# Side-chain swaps in a minibinder against mRNA-decapping enzyme subunit 1

The target was mRNA-decapping enzyme subunit 1 from Schizosaccharomyces pombe.

Target sequence: MEDENILRNAVNLQVLKFHYPEIESIIDIASHVAVYQFDVGSQKWLKTSIEGTFFLVKDQRARVGYVILNRNSPENLYLFINHPSNVHLVDRYLIHRTENQHVVGLWMFDPNDMSRIFNIVKESLLR

Starting binder: EPFWKRYRRRRAEFTIGVLVDELEDAVSKLEAAVAAGSPDAEIEAIIEDVYFILRAIAAQLNQDGRRTLRRIARLQNRYERALDRL

Modelled complex:
């Protein structure tokens, strides 16, 4: 079992390190995620232009965060998750409240990814 | 025009094999441009293409065999060596 998964991880990590050289490792992957922003004024989820492969990552300072490599344009998203209380599962969204008080909704096309990633984020931040 | 626009327009035509061929072409162009001392803007455009091709490859990695993954890894190493010479 050495083989395809190890090579795939190495390729993915090099792609991430191009943009973010401080990323040390990949914790988990969701194959397809669309990013929404909650707009306080309209009280609606607004779809952003960010949509693509989601990588849960750890950097050289052991900080947990995620990268979405956008399929639609060169613009990516990289955000840190600083505390387990900043993420929630609500309806079909994995919700992330950022340090800037923005509310990001991660819509994972495979709903199994949503609960799996949520649990792994909680584990990664508690231990 | 940049690769991401071609990719967005014709996404279904870019199988993993086509993407790896595109990567090889872009890496070869980067190597030649670095050796020639090409303008920064030209080198930057090639770099942007390389990394968008790699993003497209990452999206399709769930279907690859060992041979394809090894080819990608070797091309990434060639790319890193070319960048080290800037």
């Amino acid at each position: 079992m050495e083989d395809e998964n190890i090579l795939r991880n190495a390729v993915n990590l090099q792609v991430l390190k191009f943009h973010y050289p401080e990323i040390e490792s990949i914790i988990d992957i969701a194959s397809h995620v669309a990013v929404y922003q909650f707009d306080v004024g309209s009280q609606k989820w607004l779809k952003t232009s960010i949509e693509g492969t989601f990588f849960l990552v750890k950097d050289q300072r052991a900080r947990v965060g995620y990268v979405i490599l956008n399929r639609n344009s060169p613009e990516n998203l990289y955000l840190f998750i600083n505390h387990p209380s900043n993420v929630h599962l609500v309806d079909r969204y994995l919700i992330h409240r950022t340090e800037n008080q923005h509310v990001v909704g991660l819509w994972m096309f495979d709903p199994n990814d949503m609960s799996r990633i949520f649990n792994i984020v909680k584990e990664s931040l508690l231990r | 025009e940049p690769f991401w626009k071609r990719y967005r327009r014709r996404r279904a035509e870019f199988t993993i094999g086509v993407l790896v061929d595109e990567l090889e072409d872009a890496v070869s162009k980067l190597e030649a441009a670095v050796a020639a001392g090409s303008p920064d803007a030209e080198i930057e455009a090639i770099i942007e293409d390389v990394y968008f091709i790699l993003r497209a490859i990452a999206a399709q990695l769930n279907q690859d065999g060992r041979r394809t993954l090894r080819r990608i890894a070797r091309l990434q190493n060639r790319y890193e060596r070319a960048l080290d010479r800037l």

Every structure and change in binding described here was computed, and none was measured.

## Mutant 1: E80->Q

With E80->Q in its fourth helix, the binder was predicted to perform like the starting design, which remained the incumbent. Neither settled into a reliable position on the target, so the loss of this charge could not be tied to any contact.

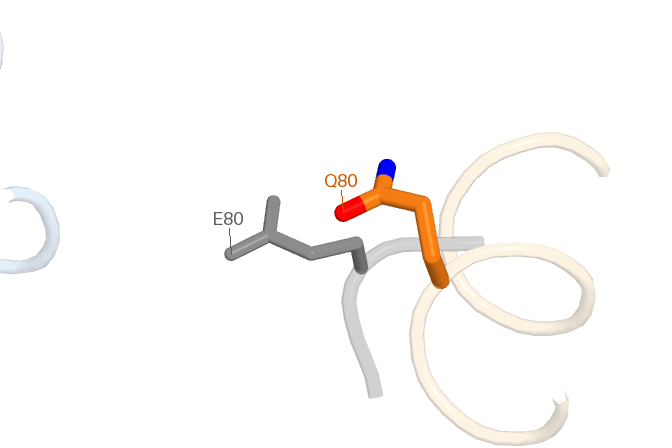
E80->Q, with the old side chain gray and the new one orange; target residues are blue in close-ups, but none is near enough to appear here. These views use one predicted model apiece and draw its polar contacts as dashes; the text counts only contacts that most of the models share.

## Mutant 2: N62->D and Q76->S

The N62->D and Q76->S swaps seemed to hurt predicted binding and were dropped. One put an acid in a binder loop, and the other shortened a side chain on helix 4. With no dependable complex before or after, contacts could not explain the loss.

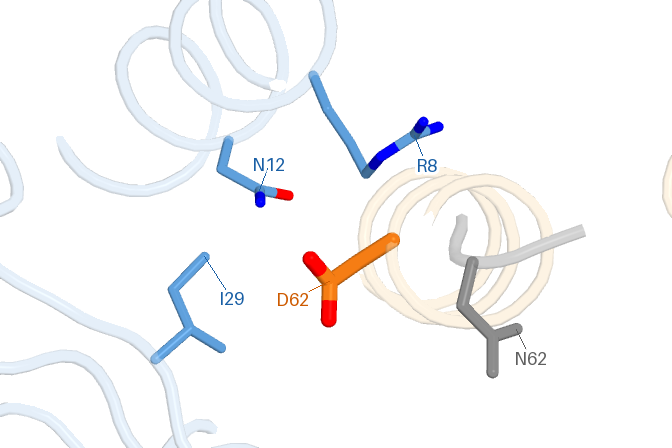
N62->D with target R8, N12 and I29.

## Mutant 3: L69->Q

L69->Q appeared to leave the binder's predicted affinity about equal to the incumbent's and was not kept. A hydrophobic position on helix 4 became polar, but the docking stayed uncertain, so this said little about the leucine's value in a formed interface.

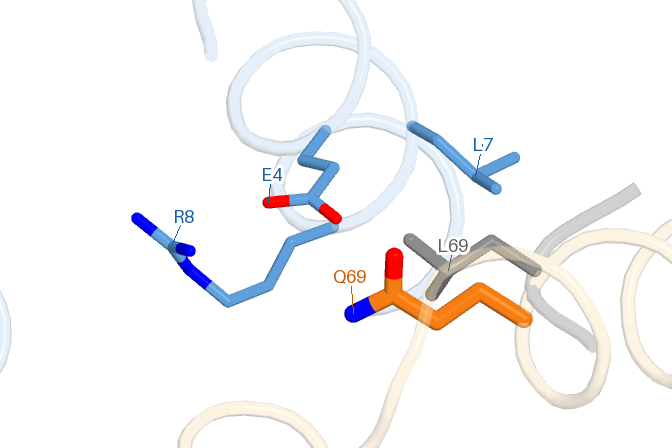
L69->Q with target E4, L7 and R8.

## Mutant 4: I47->V and L61->W

The mutant carrying I47->V and L61->W showed essentially unchanged predicted binding. It did adopt a definite pose, with the binder's loop residue W61 against target R8, I29, S31 and T53, while V47 made no lasting contact. Neither swap was carried forward from this mutant.

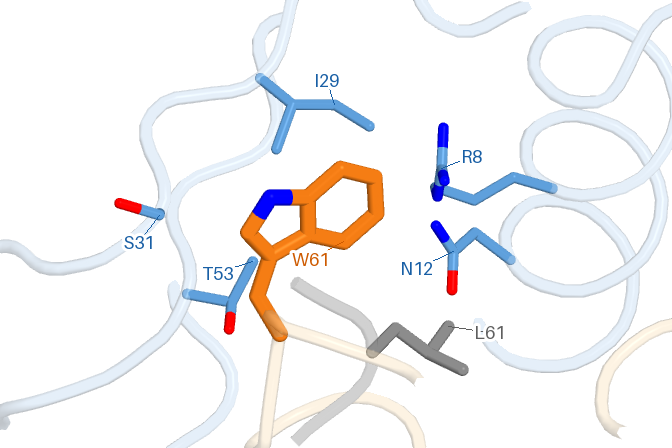
L61->W, with the old binder laid onto the new pose, beside target R8, N12, I29, S31 and T53.

## Mutant 5: A58->V

With A58->V, the binder was predicted to outperform the incumbent and took its place. Where the alanine version had no settled pose, V58 on helix 3 sat against N12 and V15 of a target helix and F55 of a target strand. Valine's two extra methyl groups probably filled a largely hydrophobic gap that alanine left open.

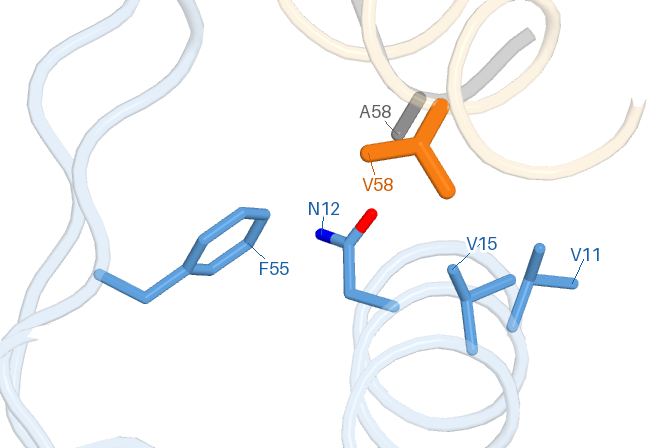
A58->V with target V11, N12, V15 and F55.

## Mutant 6: R55->H and R66->N

The R55->H and R66->N swaps seemed to do little to predicted binding, and the incumbent stayed. Binder R55 had lain against target H19, L69 and P74, hydrogen bonding to N76 and the backbone of N70, S73 and P74. Histidine lost those loop contacts but still touched target L69 and hydrogen bonded to H19.

Binder position 66 traded a salt bridge with target D110 for hydrogen bonds and packing with E4. The gains may have offset the losses.

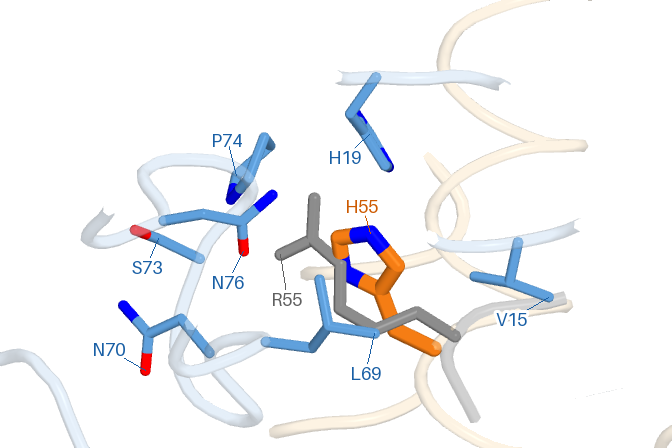
R55->H with target H19, L69, N70, S73, P74 and N76.

## Mutant 7: L54->V and R55->L

L54->V with R55->L made the binder far weaker than the incumbent in the prediction, and both were discarded. Binder L54 had rested on target V15 and F18, while R55 held the target's N70–N76 loop. The mutant no longer docked reliably, plausibly because it shortened a hydrophobic contact and removed the neighbouring hydrogen bonds at once.

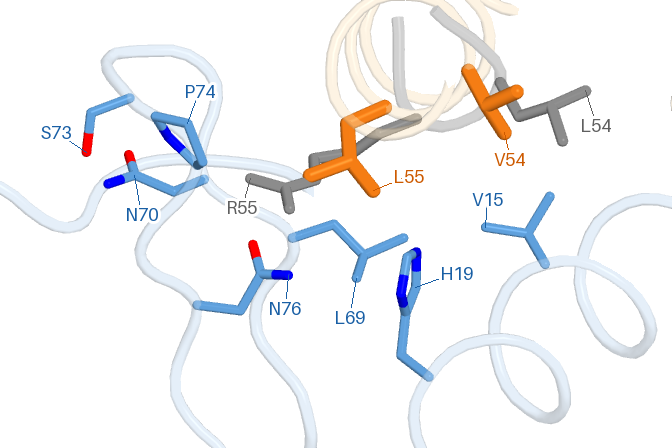
R55->L and L54->V with target V15, H19, L69, N70, S73, P74 and N76.

## Mutant 8: Y51->K and F52->T

The Y51->K and F52->T mutant showed poorer predicted binding and was set aside. Binder Y51 had covered target F18 and H19, and F52 had lain along target R71, S73 and P74. Without the two rings, the pose became uncertain. A charged chain and a small polar one were probably poor substitutes for that packing, though their effects could not be separated.

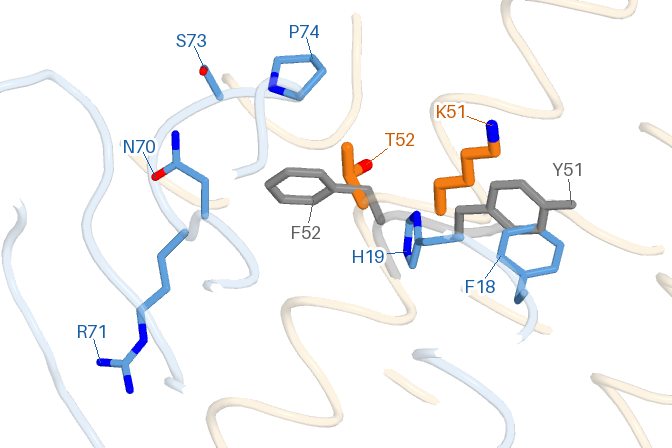
F52->T and Y51->K with target F18, H19, N70, R71, S73 and P74.

## Mutant 9: R55->L

With R55->L alone, the binder was predicted to underperform the incumbent, so arginine stayed. Leucine's side chain cannot hydrogen bond to the target loop or to target H19, which likely explained the loss of a defined pose. The drop was smaller than in mutant 7, suggesting that L54->V had added its own cost there.

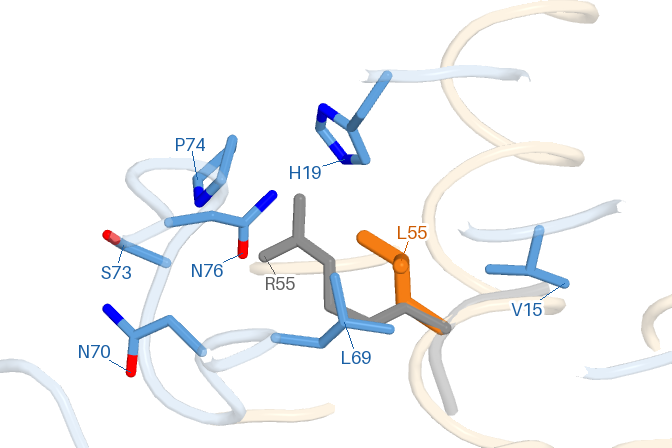
R55->L with target H19, L69, N70, S73, P74 and N76.

## Mutant 10: R11->I and R70->K

The R11->I and R70->K swaps seemed neutral for predicted binding and were not retained. Binder R11 had hydrogen bonded to target N72 and the backbone of R71, while sitting near R71's positive charge. Isoleucine kept only the packing on R71, so relief from repulsion may have balanced the lost bonds. Binder R70 had no persistent partner, and lysine merely grazed target D110.

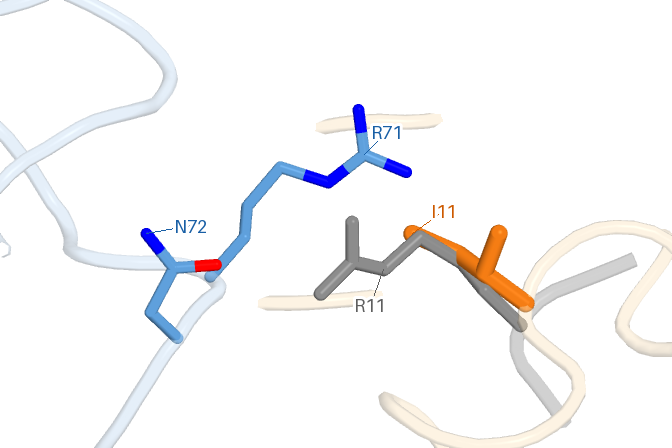
R11->I with target R71 and N72.

## Mutant 11: G65->A

G65->A left the binder with far lower predicted affinity than the incumbent and was rejected. G65, in the loop before helix 4, had only brushed target R8, yet with alanine there was no trustworthy pose. So slight a contact did not explain the loss. The turn may need backbone angles that favor glycine, or may lack room for a methyl group.

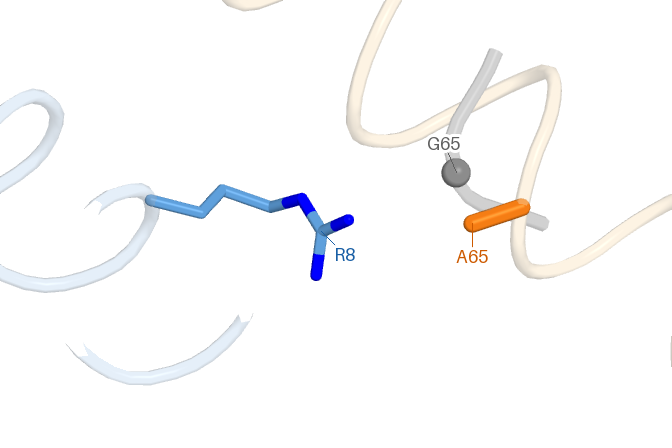
G65->A with target R8.

## Mutant 12: W4->Y and V58->A

The W4->Y and V58->A mutant showed much poorer predicted binding and went no further. Binder W4 had leaned on target N72, S73 and P74, and V58 on target N12, V15 and F55. With both made smaller, the docking became unreliable. Undoing the gain of mutant 5 probably contributed, leaving the effect of tyrosine unknown.

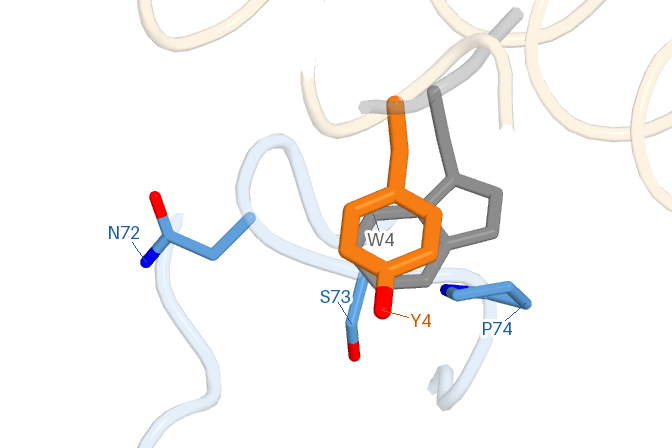
W4->Y with target N72, S73 and P74.

## Mutant 13: V58->F and A59->F

With V58->F and A59->F, the binder was predicted to fall far below the incumbent, which stood. Binder V58 had fitted against target N12, V15 and F55, while A59 just reached T53. Two adjacent phenyl rings probably overfilled the space and held helix 3 away, since no convincing complex emerged.

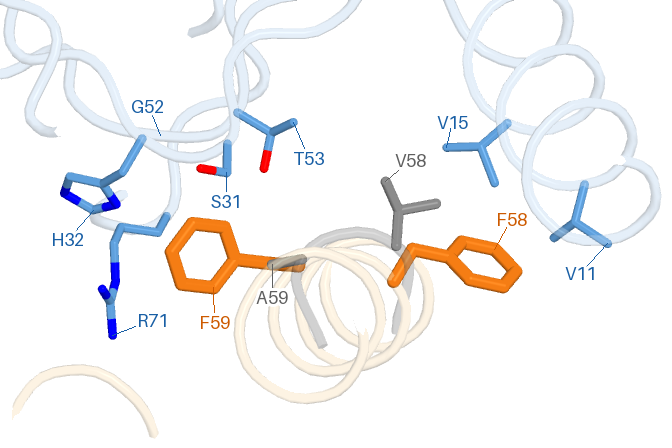
V58->F and A59->F with target V11, V15, S31, H32, G52, T53 and R71.

## Mutant 14: R8->L and R55->E

The R8->L and R55->E swaps seemed to make little difference to predicted binding and were not adopted. Binder L8 touched target N72 as arginine had. E55 lost the bonds to the target loop's backbone but hydrogen bonded to target H19 and N76 and still met L69. That a charge reversal was tolerated here, when leucine was not, suggested that hydrogen bonding mattered more than positive charge.

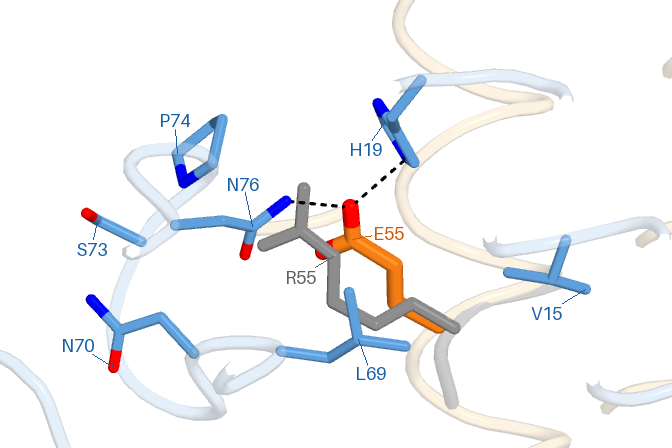
R55->E with target H19, L69, N70, S73, P74 and N76.

## Mutant 15: R55->K and E80->Q

R55->K with E80->Q gave far stronger predicted binding, and this mutant became the incumbent. K55 lost arginine's contact with target H19 but kept the packing on L69 and the hydrogen bonds to N76 and the backbone of N70, S73 and P74. Its compact ammonium group may have fitted the loop's carbonyls better than a broad guanidinium.

Binder Q80 reached target F18, where E80 had made no stable contact, and binder Y51 gained contacts with target V15 and N76. E80->Q alone had been neutral, but in a binder without a settled pose, so neither swap could take sole credit.

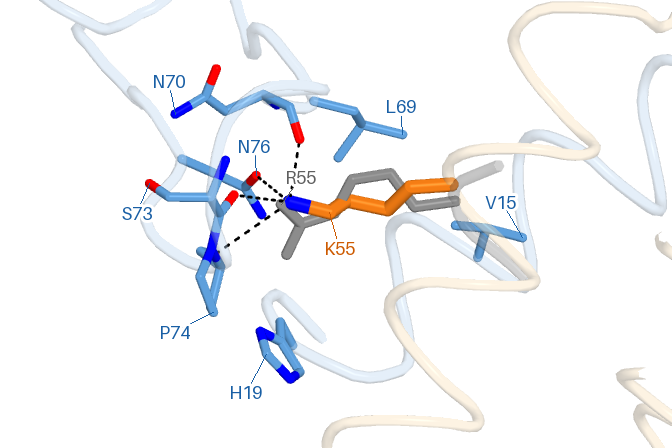
R55->K with target H19, L69, N70, S73, P74 and N76.

## Mutant 16: Y51->L and L61->W

The Y51->L and L61->W mutant showed much better predicted binding and replaced the incumbent. Binder L51 stayed on target F18 and H19, giving up tyrosine's contact with V15 and its hydrogen bond to N76. Binder L61 had touched target R8 and V11, with a backbone hydrogen bond to R8, whereas W61 lay against R8 and I29. Binder K55 also picked up target H19.

Leucine may have fitted more easily beside K55, and an indole offers a broad face to arginine, but the two swaps came together and their shares were unresolved.

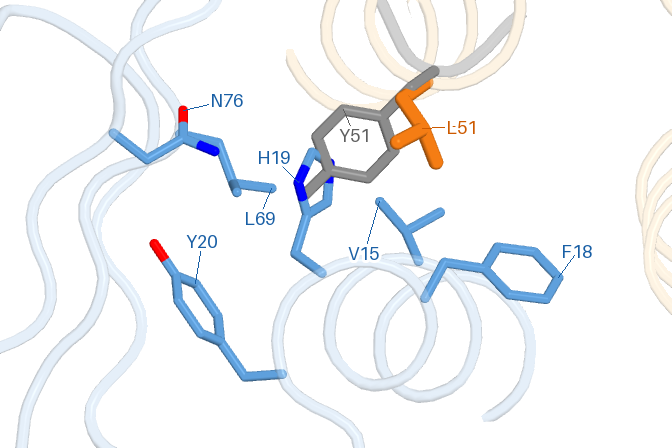
Y51->L with target V15, F18, H19, Y20, L69 and N76.

## Mutant 17: W61->L and Y79->F

With W61->L and Y79->F, the binder was predicted to perform like the incumbent, which was retained. Binder L61 kept target R8 and exchanged I29 for V11, while F79 met target F18 just as tyrosine had. Together with mutant 4, this hinted that tryptophan was dispensable and that Y51->L mattered more in mutant 16, although Y79->F could have masked a loss.

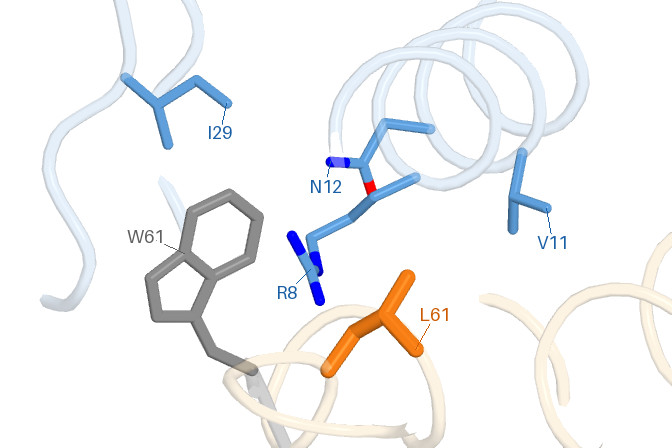
W61->L with target R8, V11, N12 and I29.

## Mutant 18: K55->F and V58->M

K55->F with V58->M made predicted binding far weaker than the incumbent's, and neither was kept. The binder still docked, with its new phenylalanine against target T53, L69, N70 and R71, but lysine's hydrogen bonds were gone. Binder M58 kept target V15 and F55 and traded T53 for N12. The loss echoed R55->L, though the longer methionine may also have crowded its site.

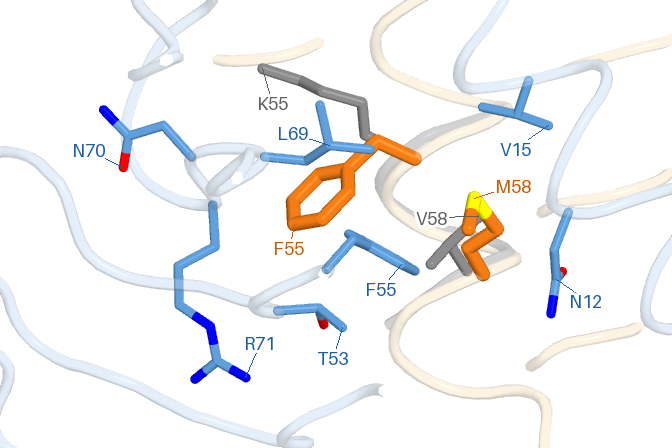
K55->F and V58->M with target N12, V15, T53, F55, L69, N70 and R71.

## The final design

The best design was mutant 16, carrying Y51->L, R55->K, A58->V, L61->W and E80->Q. It had a confidently modelled interface and was predicted to bind far better than the start.

Final binder: EPFWKRYRRRRAEFTIGVLVDELEDAVSKLEAAVAAGSPDAEIEAIIEDVLFILKAIVAQWNQDGRRTLRRIARLQNRYQRALDRL

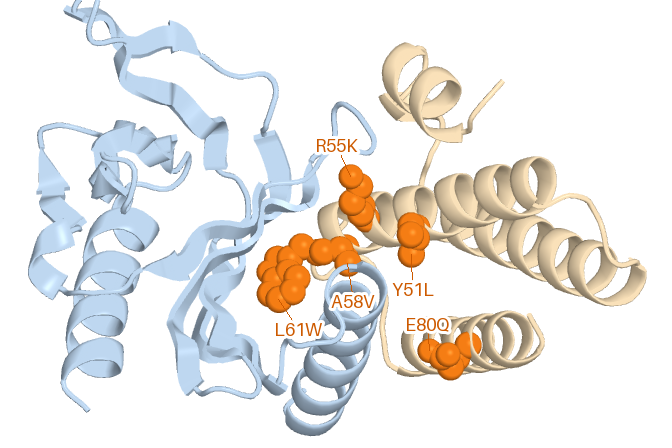
The whole final complex, with the target pale blue, the binder pale orange and the side chains that differ from the start as orange spheres.

## What this target wants from a binder

The predictions favored an interface built around binder helix 3. Position 58 did best with valine, a compact hydrophobic side chain against target V15, T53 and F55. Position 55 called for hydrogen bonding, and the best designs used lysine to engage the target's N70–N76 loop. Around these, the favored design packed binder L51 and L54 on the target's V15, F18 and H19 patch, and binder F52 and W4 along the loop.

Farther out, tryptophan or leucine at binder position 61 covered target R8, and glycine was favored at 65. Binder helix 4 ran along the target helix, with L69 on target E4, L7 and R8, I72 and Q76 on target V11, and Y79 and Q80 on target F18, although these contacts were not tested singly in a docked binder.

The predictions argued against a nonpolar side chain at binder position 55 and against alanine at 58 or 65. From paired swaps only, they also disfavored phenylalanines at 58 and 59, polar replacements at 51 and 52, and a shorter side chain at 54.